# Nanobody variants against D,D-heptose 1,7-bisphosphate phosphatase

The target is bacterial D,D-heptose 1,7-bisphosphate phosphatase.

Target sequence: MKRKAIFLDRDGTINPDPGYISNSDDFNLFDGVAESLAAIKKAGYLLILISNQSGIARKLITPEALDKIHEKLQKLLKPYDAEFDAIYFCPHHPDFPYEGITDCNCRKPKPGMILQAIKDWGIDPSLSYMAGDRDSDIKAGIKSSVEPVLISKSPSEKYPETRHFQNMQDFVKWLLSGTL

Starting nanobody, numbered sequentially along its chain: EVQLVESGGGLVQPGGSLRLSCAASGFTGSVISDEWVRQAPGKGLEWVSEIHVKTDTIKYPQSVRGRFTISRDNAKNTLYLQMNSLRPEDTAVYYCAKYILEITDDFGSILIPVRGQGTLVTVSS

Every structure and binding outcome here is a computed prediction, with no measurement behind it.

## CDR3 and the target strand around I87 and F89

Trial 1 changes G to W at position 108 and L to Y at position 111. Binder G108 grazes target F89 and C106, while binder L111 rests against target H70 and I87 and shares a backbone hydrogen bond with I87. Would the pair be a step backward?

Prediction: Yes, modelled binding worsens, so the starting design remains the baseline. The variant has no reliable pose. Tyrosine may fit poorly in the leucine's space, but either mutation could be responsible.

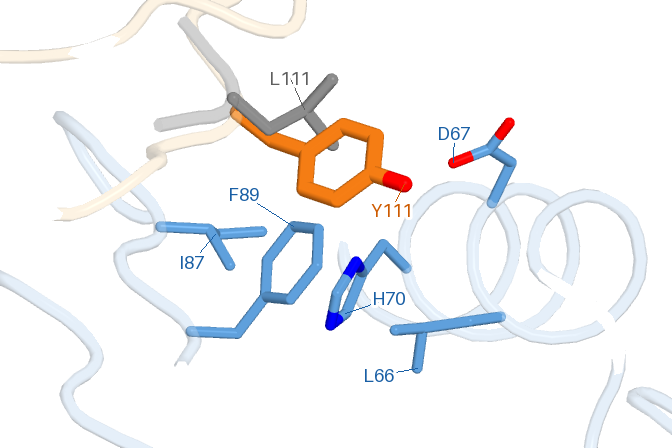
L to Y at position 111, overlaid on the earlier pose, with the old side chain gray, the new one orange and target residues including H70 and I87 blue. Here and below, any dashes link polar atoms that lie close in one sampled model; the discussion ignores those that don't recur across predictions.

Trial 2 changes D to S at position 105 and S to G at position 109. Binder D105 only brushes target H92 and I101, and binder S109 meets target F89 through packing and a backbone hydrogen bond. Will these mutations let the binder engage more strongly?

Prediction: Yes, stronger binding is expected, and both join the baseline. Binder S105 stays peripheral, and G109 keeps the backbone bond without the packing. Binder D106 loses its backbone bonds to target N105 and C106. The contacts do not explain the gain.

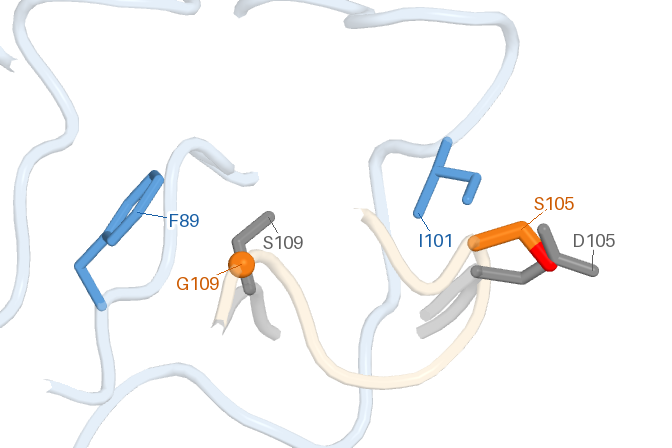
S to G at position 109 and D to S at position 105, with target F89 and I101.

Trial 3 changes F to G at position 107, where the binder's ring lies against target C106 and G112. Is this tolerated without loss of predicted affinity?

Prediction: Yes, and computed affinity even improves, so the glycine is carried forward. It only skims target P91, H92 and I101, and binder W47 loses contact with target K78. A flexible residue without bulk may let the loop settle more comfortably.

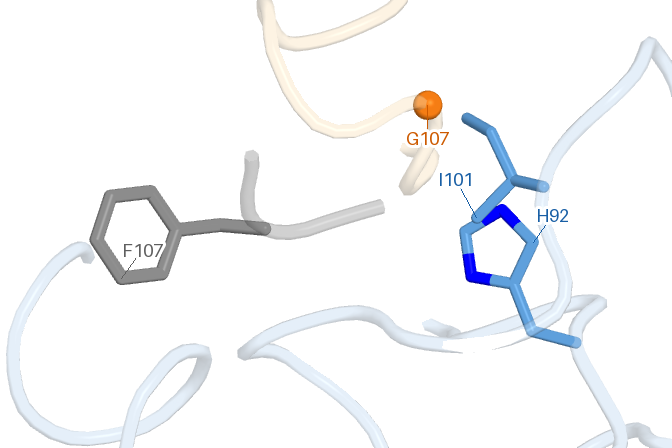
F to G at position 107 near target H92 and I101, with the old binder overlaid on the new pose.

Trial 4 changes L to K at position 111. The binder's leucine sits against target H70 and I87, its backbone bonded to I87. Where does this variant stand relative to the baseline?

Prediction: Far behind in predicted binding, with no dependable pose. The likely cause is the cost of burying a charged side chain where a branched, nonpolar one fits.

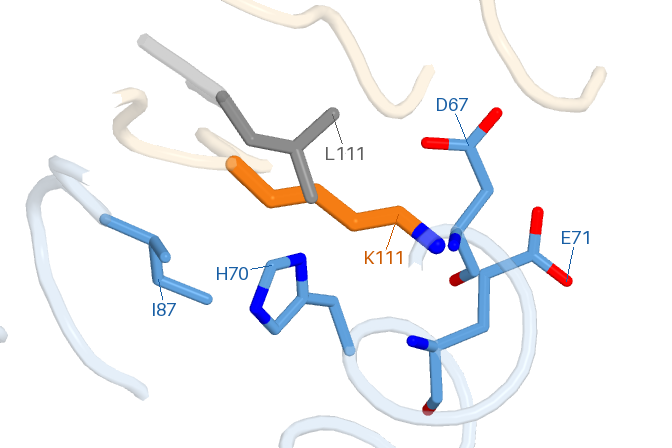
L to K at position 111, overlaid on the earlier pose beside target D67, H70, E71 and I87.

Trial 5 changes D to P at position 106, where the binder's aspartate leans on target C106. Does this make a better binder?

Prediction: No, a much worse one is predicted, and it cannot be placed on the target with confidence. Proline restricts the backbone and may prevent the loop from taking the shape it needs.

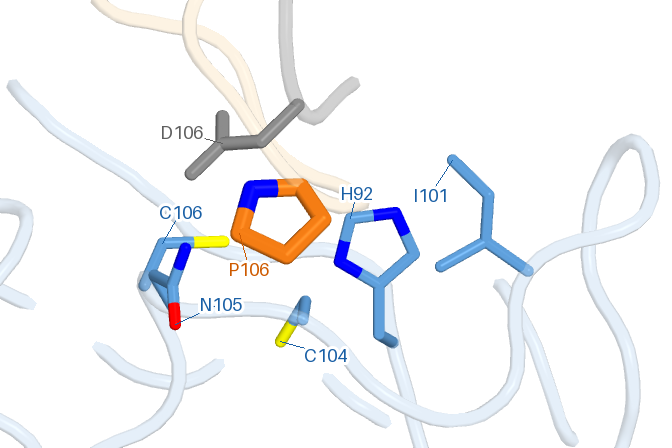
D to P at position 106, overlaid on the earlier pose near target H92, N105 and C106.

## The target helix around E71 and the surface around C106

Trial 6 changes S to T at position 33, in CDR1, and G to F at position 108. Binder S33 hydrogen-bonds to target E71, while binder G108 lightly touches target F89, P91, H92 and C106. Would this be a step backward?

Prediction: No, a step forward in modelled binding, and both mutations enter the baseline. Binder T33 trades the hydrogen bond for packing against target E71. Binder F108 nestles against target Y88, C106, M113 and Q116, while binder D106 loses its packing on C106. Covering this largely nonpolar patch plausibly helps, though neither mutation is tested alone.

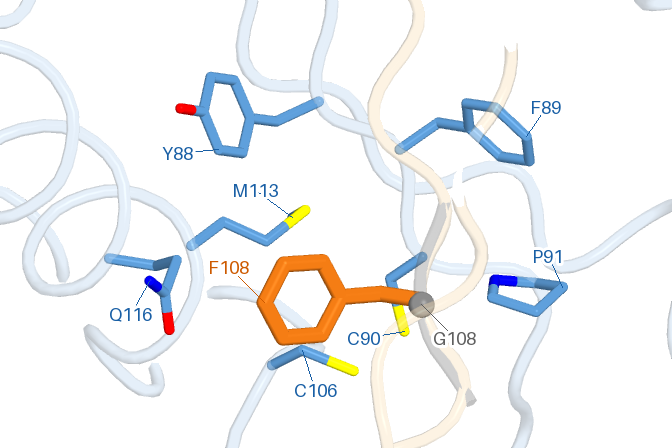
G to F at position 108, among target residues including Y88, C106, M113 and Q116.

Trial 7 changes Y to H at position 99 and I to M at position 110, both in CDR3. Binder Y99 lies against target E71 and Q74 and hydrogen-bonds to K78 and E83. Binder I110 rests on target Y88. Will the pair let the binder engage more strongly?

Prediction: No, weaker binding is expected, and the baseline holds. Binder H99 keeps only target Q74, while binder M110 still meets target Y88 and binder I112 gains target A86. The shorter histidine probably cannot reach the tyrosine's hydrogen-bond partners, although methionine may also cost something.

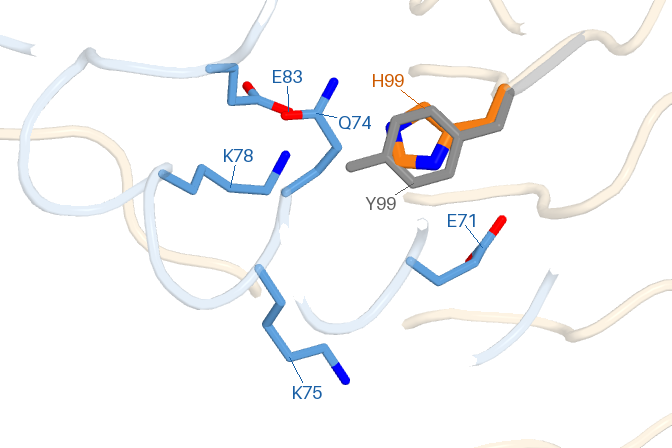
Y to H at position 99, with target E71, Q74, K75, K78 and E83.

Trial 8 changes G to Y at position 107, where the binder makes only glancing contact with target P91, H92 and I101. Is this tolerated without loss of predicted affinity?

Prediction: No, computed affinity falls, and glycine stays. Yet the tyrosine packs against target E99 and I101, and the backbones of binder Y107 and D106 both bond to target H92. Since glycine also outperforms phenylalanine here, a large ring may impose a cost on the loop that outweighs its contacts.

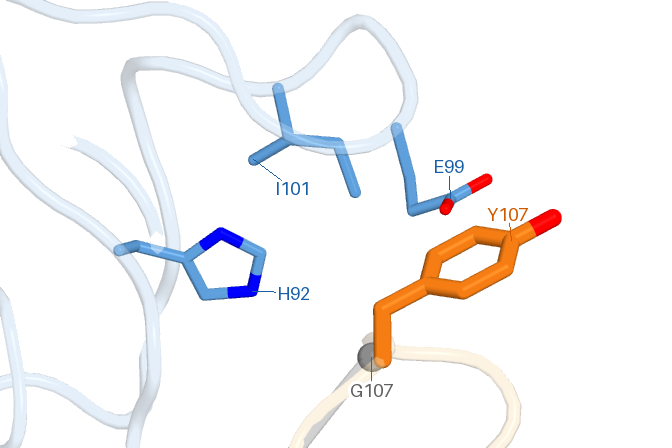
G to Y at position 107, with target H92, E99 and I101.

Trial 9 changes Y to T at position 99 and F to W at position 108. Binder Y99 engages target E71, Q74, K78 and E83, and binder F108 covers target Y88, C106, M113 and Q116. Where does this variant stand against the baseline?

Prediction: Behind it in modelled binding. Binder T99 makes no lasting contact, W108 exchanges target Y88 for G112, and binder L111 gains target F89. Losing the tyrosine's network is a likely cause, but the tryptophan's share is unknown.

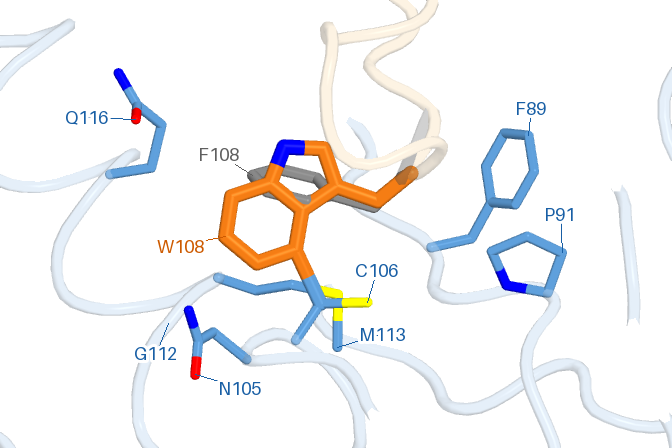
F to W at position 108, with target residues including C106, G112, M113 and Q116.

Trial 10 changes E to Q at position 50, in CDR2. The binder's glutamate forms a salt bridge with target K75 but sits near the like charge of target E71. Does this make a better binder?

Prediction: No, predicted binding is about the same, and glutamate stays. The glutamine merely grazes target E71. Removing the charge may sacrifice about as much attraction as it relieves repulsion.

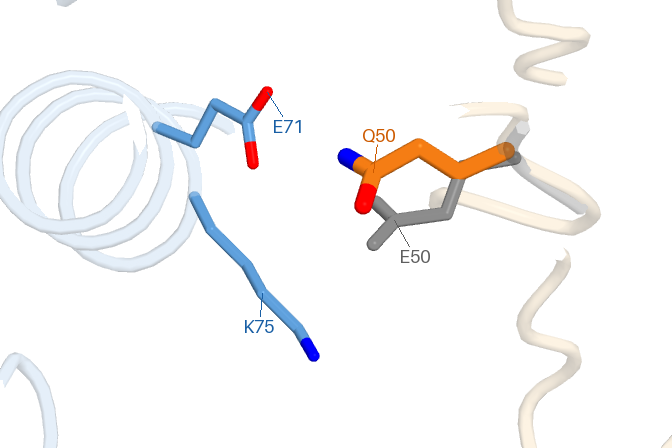
E to Q at position 50, with target E71 and K75.

## The target strand around Y88 and its surroundings

Trial 11 changes G to P at position 109, where the binder's backbone hydrogen-bonds to that of target F89. Would this be a step backward?

Prediction: Yes, modelled binding worsens sharply, and no trustworthy pose emerges. Proline lacks an amide hydrogen and suits strand pairing poorly, so it probably disrupts the link to target F89.

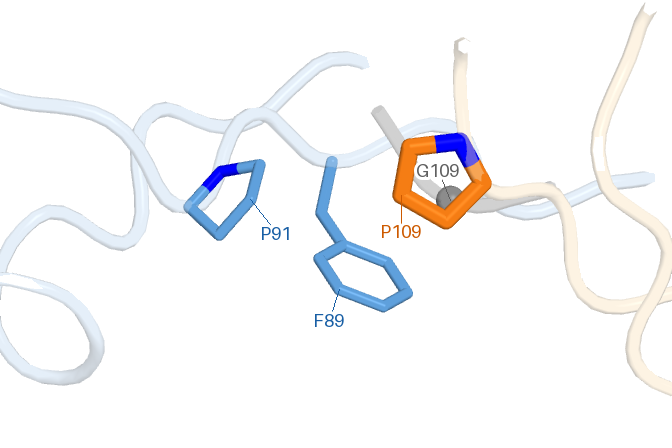
G to P at position 109, with target F89 and P91.

Trial 12 changes F to Y at position 108 and I to T at position 110. Both original binder residues press against target Y88, and the phenylalanine also meets target C106, M113 and Q116. Will the pair let the binder engage more strongly?

Prediction: No, far weaker binding is expected, and the pose is uncertain. Each mutation brings a hydroxyl to a position that is nonpolar in the baseline, which may spoil the packing. Their effects cannot be separated.

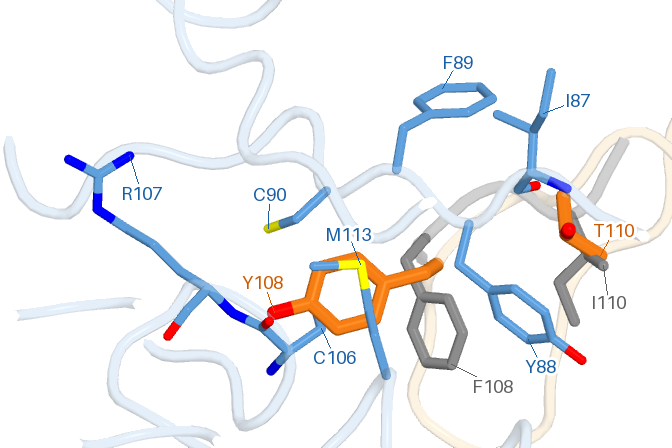
F to Y at position 108 and I to T at position 110, overlaid on the earlier pose near target Y88, C106 and M113.

Trial 13 changes T to K at position 33 and P to Y at position 113. Binder T33 rests on target E71, while binder P113, in CDR3, skims target Q74, E83, F84 and D85. Is the pair tolerated without loss of predicted affinity?

Prediction: No, computed affinity drops steeply. Binder K33 finds no stable partner, though Y113 hydrogen-bonds to target K78 and packs against E83, and binder L45 gains target D81. Binder I32 loses target D67, binder W47 and E50 lose target K75, and binder E35 nears the like charge of target E83. One or both mutations seem to unsettle the fit along the helix.

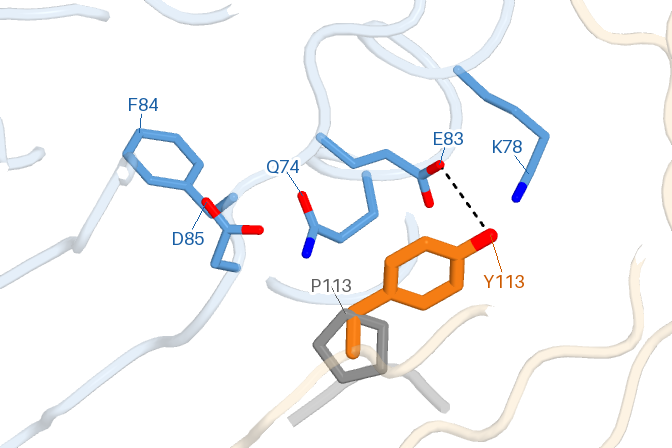
P to Y at position 113, with target Q74, K78, E83, F84 and D85.

Trial 14 changes G to Y at position 109, where the binder's glycine contributes a backbone bond to target F89. Where does this variant stand relative to the baseline?

Prediction: About level in predicted binding, so glycine stays. The tyrosine preserves the bond and lies against target F89 and P91, while binder G107 gains a backbone bond to target H92. Backbone pairing appears to matter more here than side-chain size.

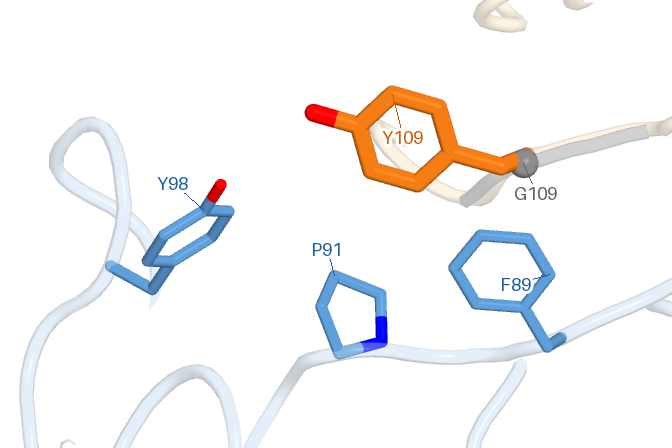
G to Y at position 109, with target F89, P91 and Y98.

Trial 15 changes D to S at position 106, where the binder's aspartate now only brushes target H92, I101 and C106. Does this make a better binder?

Prediction: No, modelled binding is essentially unchanged, and aspartate stays. The serine lightly touches target H92 and I101. Alongside the proline result, this suggests that the position needs backbone freedom more than charge.

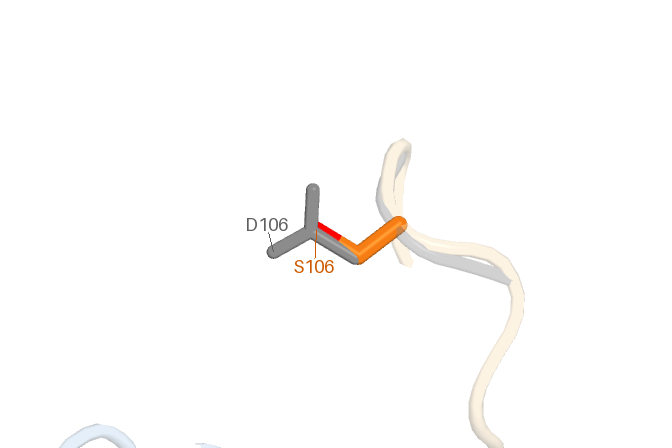
D to S at position 106, with no target residue close enough to be drawn.

Trial 16 changes E to H at position 50 and I to W at position 110. Binder E50 pairs with target K75 near E71, and binder I110 sits on target Y88. Would this be a step backward?

Prediction: Yes, computed binding worsens, and the baseline holds. The binder adopts a different pose, with the histidine hydrogen-bonded to target R163 and against W174, and the new tryptophan against target K143. Bulk at position 110 may disfavor the original site, though the histidine could contribute.

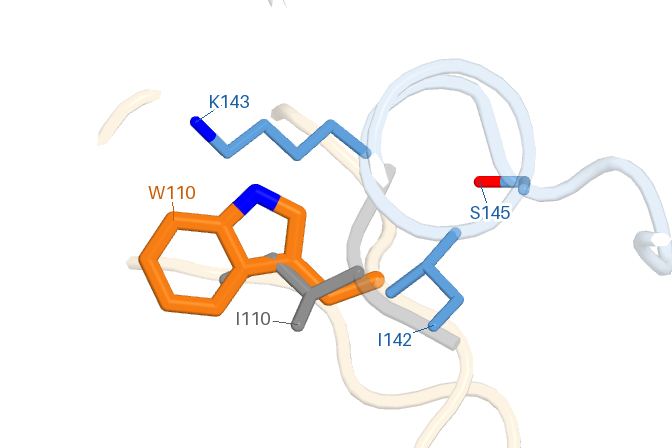
I to W at position 110 near target I142, K143 and S145, with the old binder overlaid on the new pose.

Trial 17 changes F to N at position 108 and I to M at position 110. Binder F108 spans target Y88, C106, M113 and Q116, and the isoleucine also meets Y88. Will the pair let the binder engage more strongly?

Prediction: No, much weaker binding is expected. The asparagine retains only target C106, while the methionine keeps Y88. Binder H52 and Y99 lose packing against target K68 and E71, respectively. Losing the ring is a plausible cause, but methionine is never tested alone.

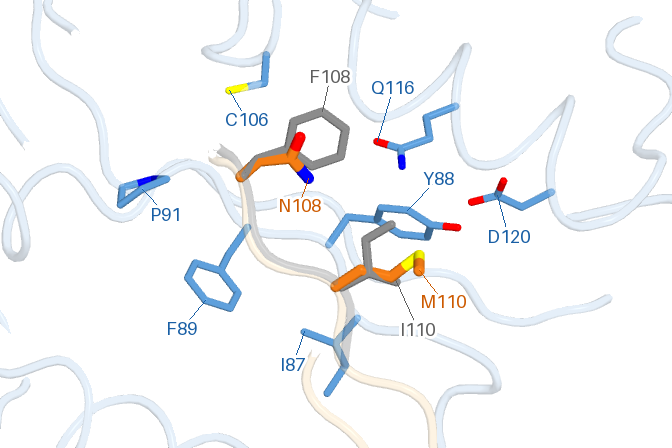
F to N at position 108 and I to M at position 110, with target residues including Y88, C106 and Q116.

## The whole interface

The best design comes from trial 6 and is predicted to bind far better than the start, with a confidently modelled interface. It carries S to T at position 33, D to S at 105, F to G at 107, G to F at 108 and S to G at 109.

Final sequence: EVQLVESGGGLVQPGGSLRLSCAASGFTGSVITDEWVRQAPGKGLEWVSEIHVKTDTIKYPQSVRGRFTISRDNAKNTLYLQMNSLRPEDTAVYYCAKYILEITSDGFGILIPVRGQGTLVTVSS

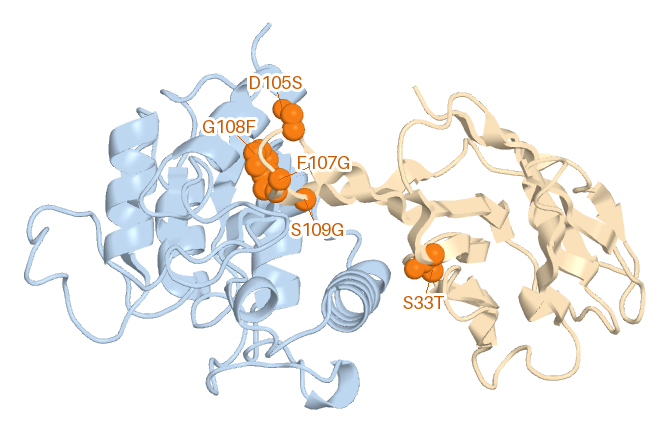
The final complex, with the target pale blue, the binder pale orange and side chains that differ from the start as orange spheres.

The predictions favor a CDR3 that pairs its backbone with target F89 and I87 through binder positions 109 and 111. Nonpolar side chains surround this pairing: leucine at 111 and, judging from paired mutations only, phenylalanine at 108 and isoleucine at 110. Glycine suits 107, while 109 accepts glycine or tyrosine and 106 accepts aspartate or serine.

Along the helix, the favored design keeps binder Y99 bonded to target K78 and E83, and binder T33 against target E71. Binder E35, V37 and L45 also meet target K78, though none is varied. Position 50 accepts glutamate or glutamine.

The predictions argue against proline at binder position 106 or 109, lysine at 111 and large aromatic rings at 107. Less directly, they disfavor polar residues at 108 and 110, tryptophan at 110, shorter side chains at 99, and lysine at 33 combined with tyrosine at 113.